# Reshaping a minibinder against a PTS EIIA domain

The starting design is a 79-residue helical minibinder that lays its second and fourth helices against a PTS EIIA type-2 domain-containing protein from Liquorilactobacillus. All structures and binding outcomes described here are computed, not measured.

Target sequence: MKKIILWEPSFTVLNKASLLEAITDYLVKHGLIKDQKEAIIAINKREILGSTLIAPNLAIPHLKSYAIREAALIFVKLQNTLTDWQKDSQVERFIFTIVPEKCPVADLKMLKYFYIKLADDKKMEIFSHGSQKEIQKIL

Starting binder sequence: SEEEKERLIAELRRRAEGFDEDDRALVKLFARFLEGFPVEIVRLVYDRFEAAPGEGGVFELLYPFLTHLDPSDPAFFRR

The two are predicted to dock like this:
């Protein structure tokens, strides 16, 4: 499973829609997804079902789709906060979890351990407020 | 109702107290996500959890609720 950190990328991100376009465009260009439009649809469908906010400034959007070529964790720290991710939210950190329809067991095990890390308060402090180097050590 | 959802989530947390460390952590995390879901989804999760009392596969049982869901699809709960 790939682990990627996009730290204050040069994307022009003004809102949720432009973030999703920028991230999925990146993923297409790096061969991780094969259908940008379907990936955006799948992310939006998941967000409608229930919140992915896990801290006031951190969301963990999830998607499982035929459009995903391989499993990955993509940590994104924006230069500016988004106020339209959810009502009354100010979010600048995202961990995108992307999973193919037929995900290898080894990748599912890595996802399990990632979610266990999210339950650890010290690791959540690092994901929420930590530096790029600190996040690289625990992601 | 929101009251039913809170009761179901509290019961899920209570039942997990007897699980091993990893499964307790997973239930702690998933319970937080379930607070943001509609009660009908939480009810389906709880019913699935009751059918598989206290045993391994907590990740496999609960993870589908994080990635993509059609809770009306019976195949959703086959694993």
């Amino acid at each position: 499973m790939k682990k990627i950190i996009l730290w204050e990328p040069s994307f022009t991100v003004l809102n949720k829609a432009s973030l999703l376009e920028a991230i999925t465009d990146y993923l297409v260009k790096h061969g991780l997804i094969k259908d940008q439009k379907e990936a955006i649809i799948a992310i939006n469908k998941r967000e409608i079902l229930g919140s992915t906010l896990i801290a006031p400034n951190l969301a963990i959007p999830h998607l499982k789709s035929y459009a995903i070529r391989e499993a990955a964790l993509i940590f994104v720290k924006l230069q500016n906060t988004l106020t339209d991710w959810q009502k009354d939210s100010q979010v600048e950190r995202f961990i995108f979890t992307i999973v193919p329809e037929k995900c290898p067991v080894a990748d599912l095990k890595m996802l399990k351990y990632f979610y266990i890390k999210l339950a650890d308060d010290k690791k959540m402090e690092i994901f929420s407020h930590g530096s790029q180097k600190e996040i690289q050590k625990i992601l | 109702s929101e009251e039913e959802k809170e009761r179901l989530i509290a019961e899920l947390r209570r039942r997990a107290e007897g699980f091993d460390e990893d499964d307790r952590a997973l239930v702690k995390l998933f319970a937080r996500f379930l607070e943001g879901f509609p009660v009908e989804i939480v009810r389906l999760v709880y019913d699935r959890f009751e059918a598989a009392p206290g045993e391994g596969g907590v990740f496999e049982l609960l993870y589908p609720f994080l990635t993509h869901l059609d809770p009306s699809d019976p195949a959703f709960f086959r694993r």

On binder helix 2, L26, L29 and F33 cover a largely nonpolar surface that includes target I54, Y115 and I116, while binder K28 forms a salt bridge with target D121. Helix 4 gathers F59, Y63 and L66 around target Y115. From the binder's loops, F37 and L69 reach target L49.

## 1. Y63→R + R79→Q

The Y63→R + R79→Q variant is predicted to be a much weaker binder than the starting design. It finds no reliable placement, so contacts cannot explain the loss. Plausibly, a charged side chain is a poor replacement for the ring lying against target Y115.

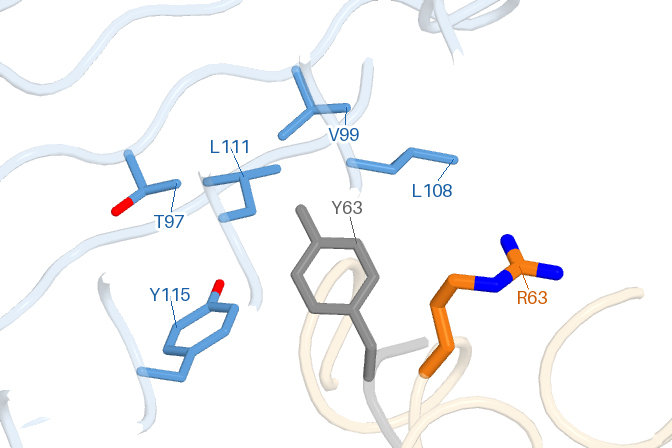
Y63→R near target V99, L108 and Y115, with the old side chain gray, the new one orange and target residues blue. Only one of the repeated predictions is pictured each time, with dashes for its possible hydrogen bonds; a bond that most other predictions lack is treated as absent in the text.

## 2. F30→L + Y63→R

If the binder takes on F30→L + Y63→R, its engagement is expected to be impaired. Binder position 63 shifts from target Y115 to L108, and binder L66 loses its backbone hydrogen bond to target R46. Position 30 makes no lasting contact, leaving the arginine as the likelier cause.

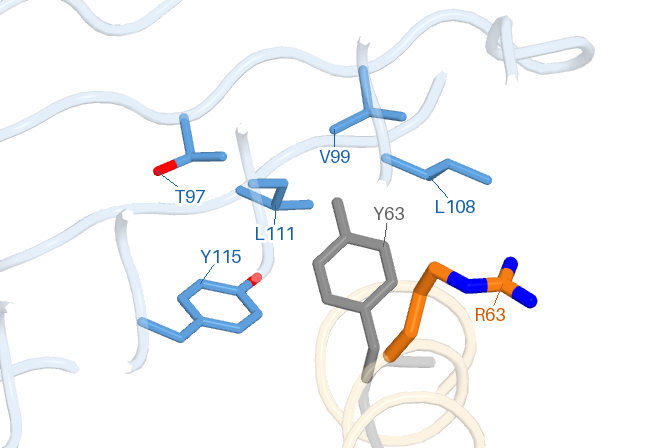
Y63→R with target L108, L111 and Y115.

## 3. D22→L + K28→H + R32→M + L66→N

The modelled affinity of D22→L + K28→H + R32→M + L66→N is far lower than that of the working design, the best so far. All four original residues touch the target, supplying the salt bridge to its D121 and packing on its I54, Y115 and I116. Without a dependable pose, no single substitution can be blamed.

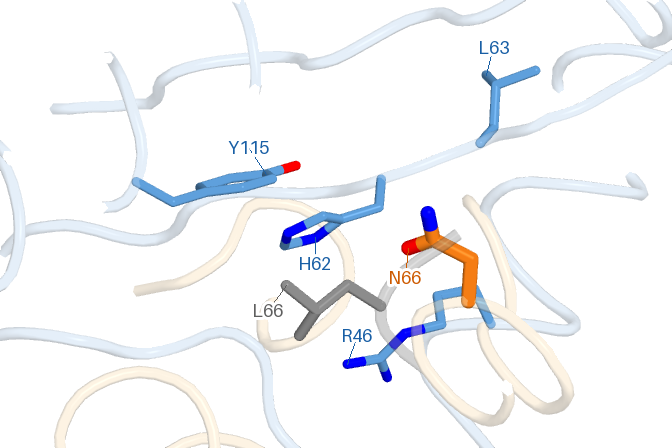
L66→N, overlaid on the earlier pose, near target R46, H62 and Y115.

## 4. Y63→R + A75→D

Y63→R + A75→D is predicted to be detrimental to binding. The arginine again settles on target L108, binder F59 leaves target L111, and position 75 stays uninvolved. Losses with three different companions suggest that arginine suits this nonpolar patch poorly.

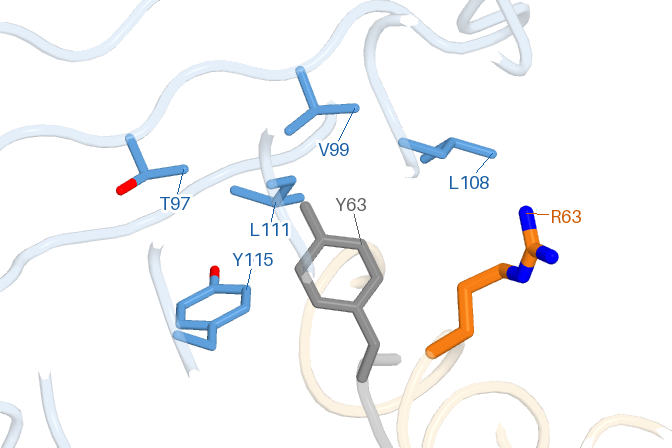
Y63→R beside target V99, L108, L111 and Y115.

## 5. G56→E + R79→Q

Computed affinity after G56→E + R79→Q stands about level with the working design's. Neither loop position holds the target before or after, which may explain the tolerance. The starting design remains in place.

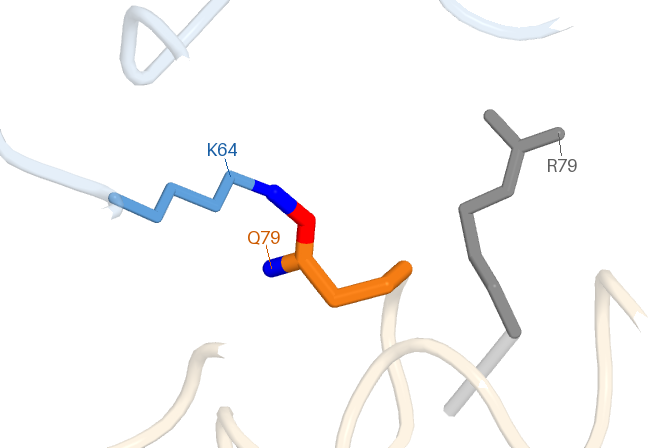
R79→Q near target K64, with the old binder overlaid on the new pose.

## 6. D22→A + F37→L + P38→F + F59→L

For D22→A + F37→L + P38→F + F59→L, the prediction is much worse binding. The binder gives up one ring against target R46, L49 and G50, and another against target L111, K112 and Y115. Lost packing is a possible cause, but no trustworthy pose emerges to confirm it.

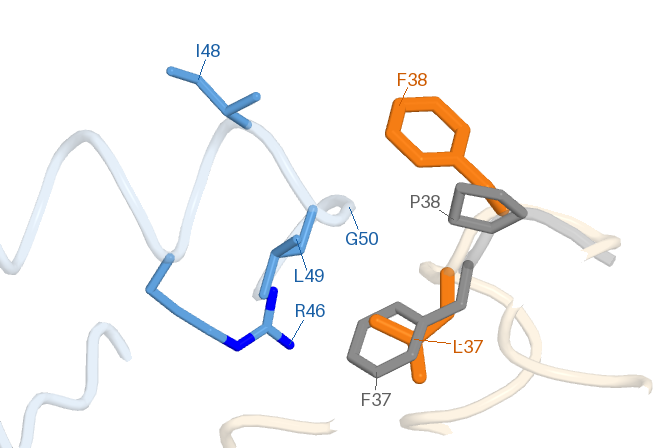
F37→L + P38→F beside target R46, L49 and G50.

## 7. K28→R + L66→I

The K28→R + L66→I variant is predicted to bind about as well as the working design, and is not adopted. Position 28 loses its salt bridge to target D121, and position 66 leaves target Y115. Binder F30 now reaches that tyrosine, perhaps compensating.

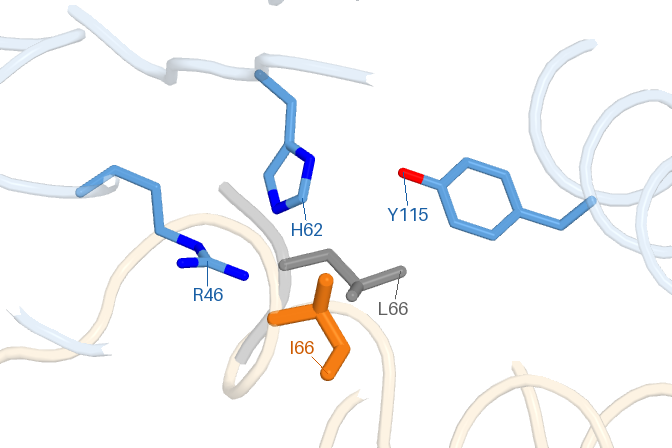
L66→I among target R46, H62 and Y115.

## 8. F30→L + V39→A

With F30→L + V39→A, engagement is expected to be greatly enhanced, and this becomes the working design. Neither position steadily touches the target, so the smaller side chains probably act by resettling the binder's helices. Binder A25 gains target I116, binder R32 trades a hydrogen bond for a salt bridge with target D121, and binder L62 replaces Y63 on target Y115. Neither substitution can be credited alone.

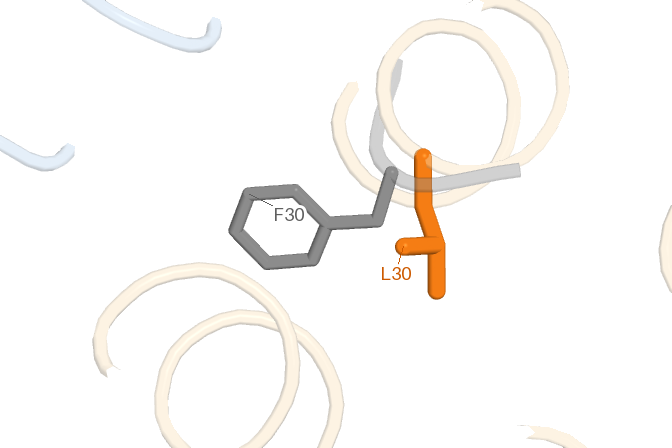
F30→L, with no target residue close enough to draw.

## 9. E6→R + L62→F + H68→P + L69→S

The E6→R + L62→F + H68→P + L69→S variant has lower modelled affinity than the working design. Position 62 still meets target Y115, but the binder's loop rearranges: P68 lies on target L49, and S69 hydrogen-bonds to target E101. Binder F65 loses its backbone bond to target R46, a possible cost of that shift.

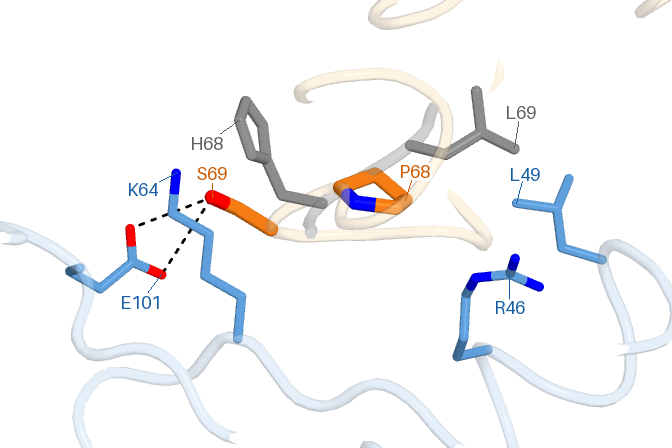
H68→P + L69→S near target L49, K64 and E101, with the old binder overlaid on the new pose.

## 10. H68→G + R79→Q

H68→G + R79→Q is predicted to be roughly neutral for binding, and the working design stands. Glycine gives up the packing on target K64, and binder L69 releases target R46 and L49, suggesting that these loop contacts are dispensable.

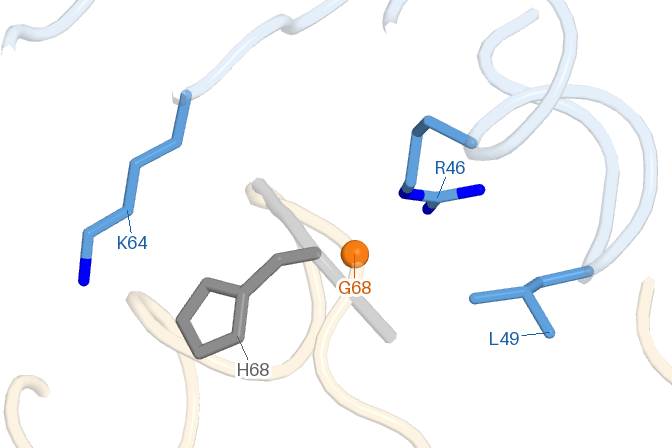
H68→G near target R46, L49 and K64.

## 11. L29→V + G56→E

Computed affinity after L29→V + G56→E falls far below the working design's. Leucine spans target I54, Y115 and L118, whereas the shorter valine reaches only target L118 and A119. Since G56→E is tolerated in step 5, lost reach is the likelier cause.

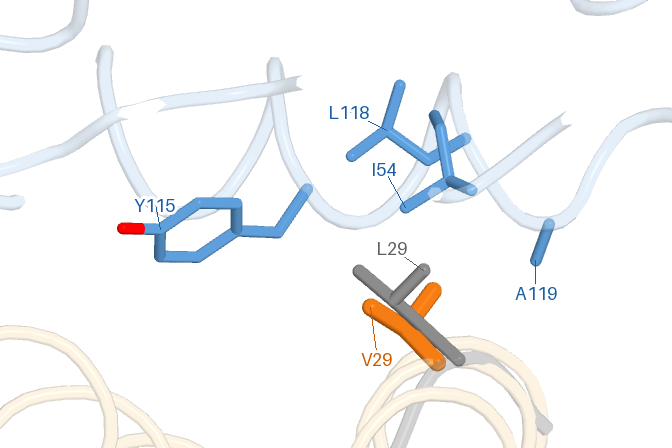
L29→V among target I54, Y115, L118 and A119.

## 12. L12→I + F37→T + H68→G + R79→Q

For L12→I + F37→T + H68→G + R79→Q, the prediction is better binding, and all four carry forward. Threonine only grazes the target loop, but neighbouring binder G36 gains a backbone-to-backbone hydrogen bond with target S51, perhaps because the ring no longer intervenes. Binder Q79 also hydrogen-bonds to target K64. As the last two substitutions are neutral in step 10, the gain appears to require F37→T, the noncontacting L12→I, or both.

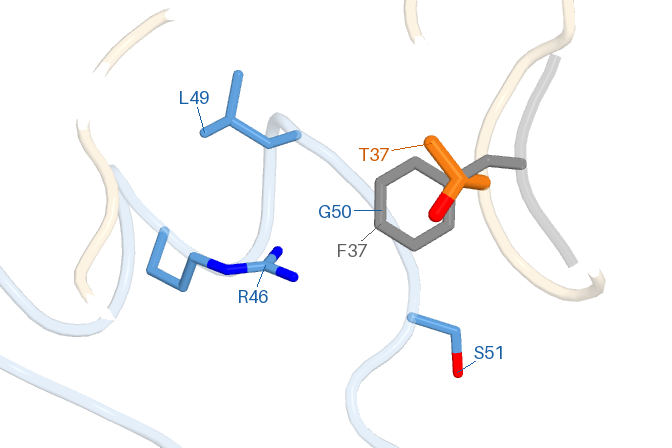
F37→T beside target L49, G50 and S51.

## 13. P64→G + L69→R

The P64→G + L69→R variant is predicted to be a stronger binder and becomes the working design. Local contacts do not explain this: G64 makes none that last, and R69 brings like charge near target K64. Removing proline may relax helix 4, and farther away binder D22 gains a salt bridge with target K112.

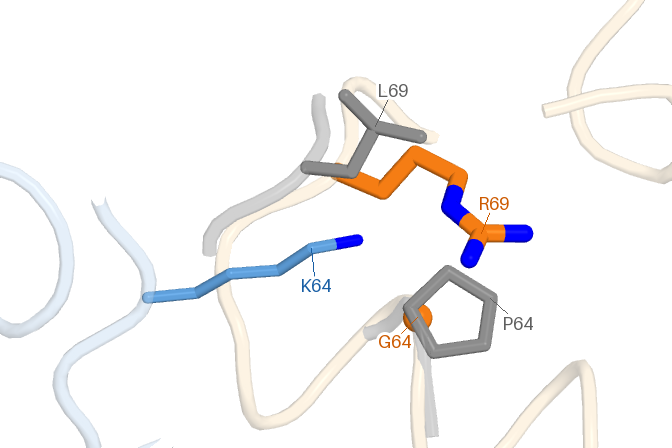
P64→G + L69→R with target K64.

## 14. A25→I + L66→I

If the binder takes on A25→I + L66→I, engagement is expected to suffer. Both positions keep their partners, yet binder L26 loses target Y115 and I116. Added bulk at position 25 may push its neighbour away, although a cost from L66→I cannot be excluded.

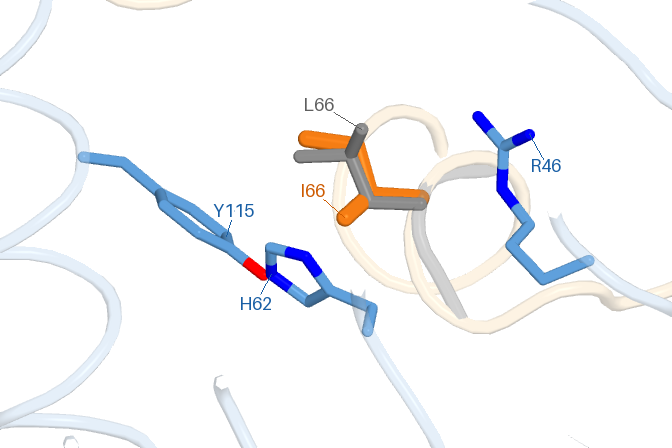
L66→I against target R46, H62 and Y115.

## 15. A16→S + E21→P + L29→V + S72→D

Modelled affinity for A16→S + E21→P + L29→V + S72→D is lower than the working design's. Valine again misses target I54 and Y115, supporting the need for leucine's reach. The other positions lie off the interface, though proline could disturb helix 2.

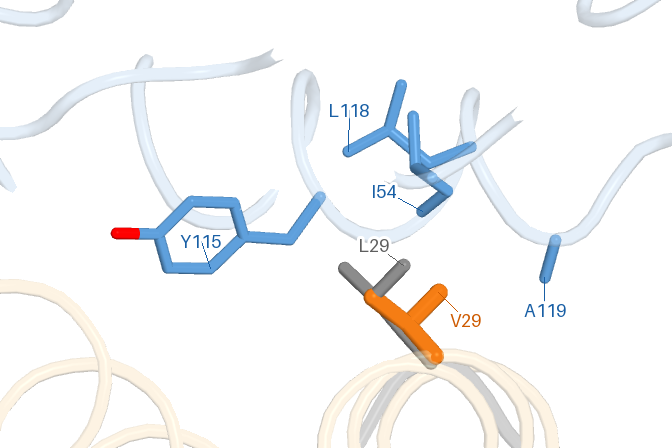
L29→V with target I54, Y115, L118 and A119.

## 16. F65→L + T67→I

F65→L + T67→I is predicted to harm binding. The new residues retain the contacts with target R46 and K64, so the effect may be indirect: the salt bridge to target K112 and the backbone bond to target S51 both disappear.

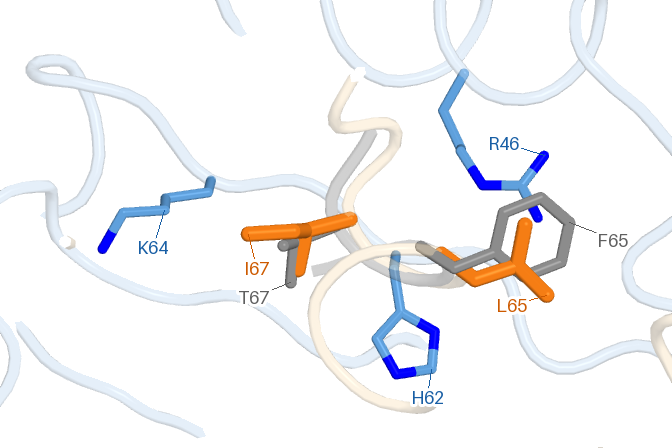
F65→L + T67→I near target R46, H62 and K64.

## 17. T67→F + G68→R

Computed affinity after T67→F + G68→R stands below the working design's. The new ring packs broadly, from target H62 to L111, but binder R68 approaches the like-charged target R46. Helix 2 also loses its bonds to target K112 and S51, suggesting that local gains come at the expense of overall seating.

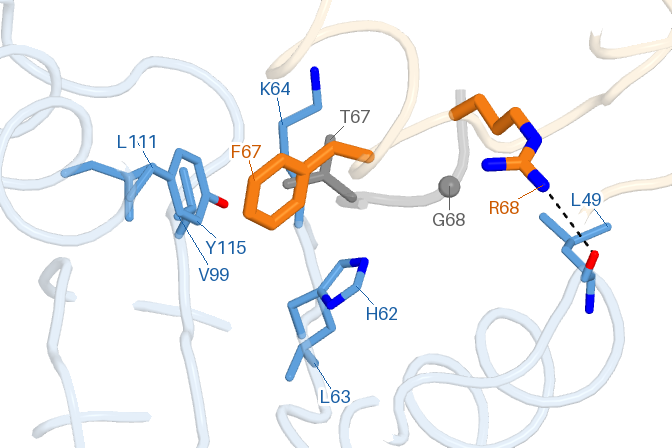
T67→F + G68→R among target L49, H62, K64, V99 and L111.

## 18. L66→N + G68→N

For L66→N + G68→N, the prediction is worse binding. Binder N66 hydrogen-bonds to target R46 and Y115 but no longer packs on the tyrosine, while binder N68 merely brushes target L49. Polar bonds probably fail to repay the cost of removing an amide from water.

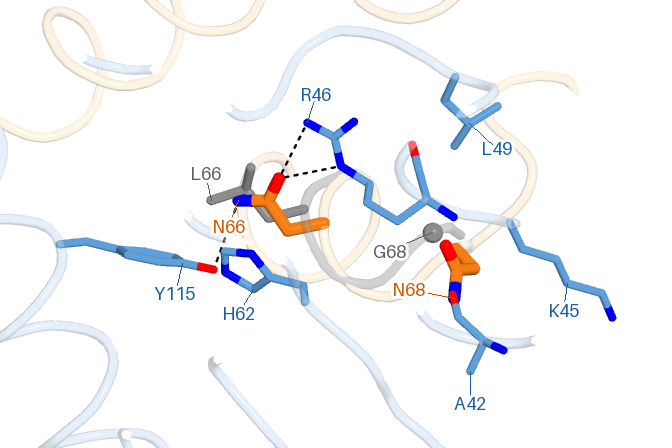
L66→N + G68→N near target R46, L49, H62 and Y115.

## What the target asks of a binder

The best design overall comes from step 13 and is predicted to bind far better than the start. It carries L12→I + F30→L + F37→T + V39→A + P64→G + H68→G + L69→R + R79→Q.

Final binder sequence: SEEEKERLIAEIRRRAEGFDEDDRALVKLLARFLEGTPAEIVRLVYDRFEAAPGEGGVFELLYGFLTGRDPSDPAFFRQ

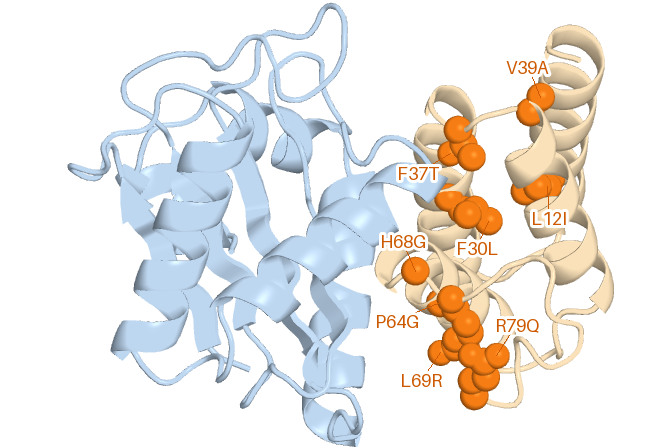
The final complex, with the target pale blue, the binder pale orange and side chains that differ from the start as orange spheres.

The predictions favor a hydrophobic collar around target Y115, built from binder L26, L29, F59, L62 and L66. Flanking it are binder Y63 on target V99, L108 and L111, binder F33 on target T52 and I54, and the small binder A25 on target I116. At the rim, they favor an acidic D22 and a basic K28 opposite target K112 and D121, with binder backbone available to target S51 and R46.

They disfavor shortening L29, placing arginine at 63, making 66 polar and enlarging 25 or 67, although each is tested only alongside other substitutions. Above all, the predictions favor keeping this nonpolar face while adjusting the residues behind and beside it, as with the smaller pair at binder positions 30 and 39.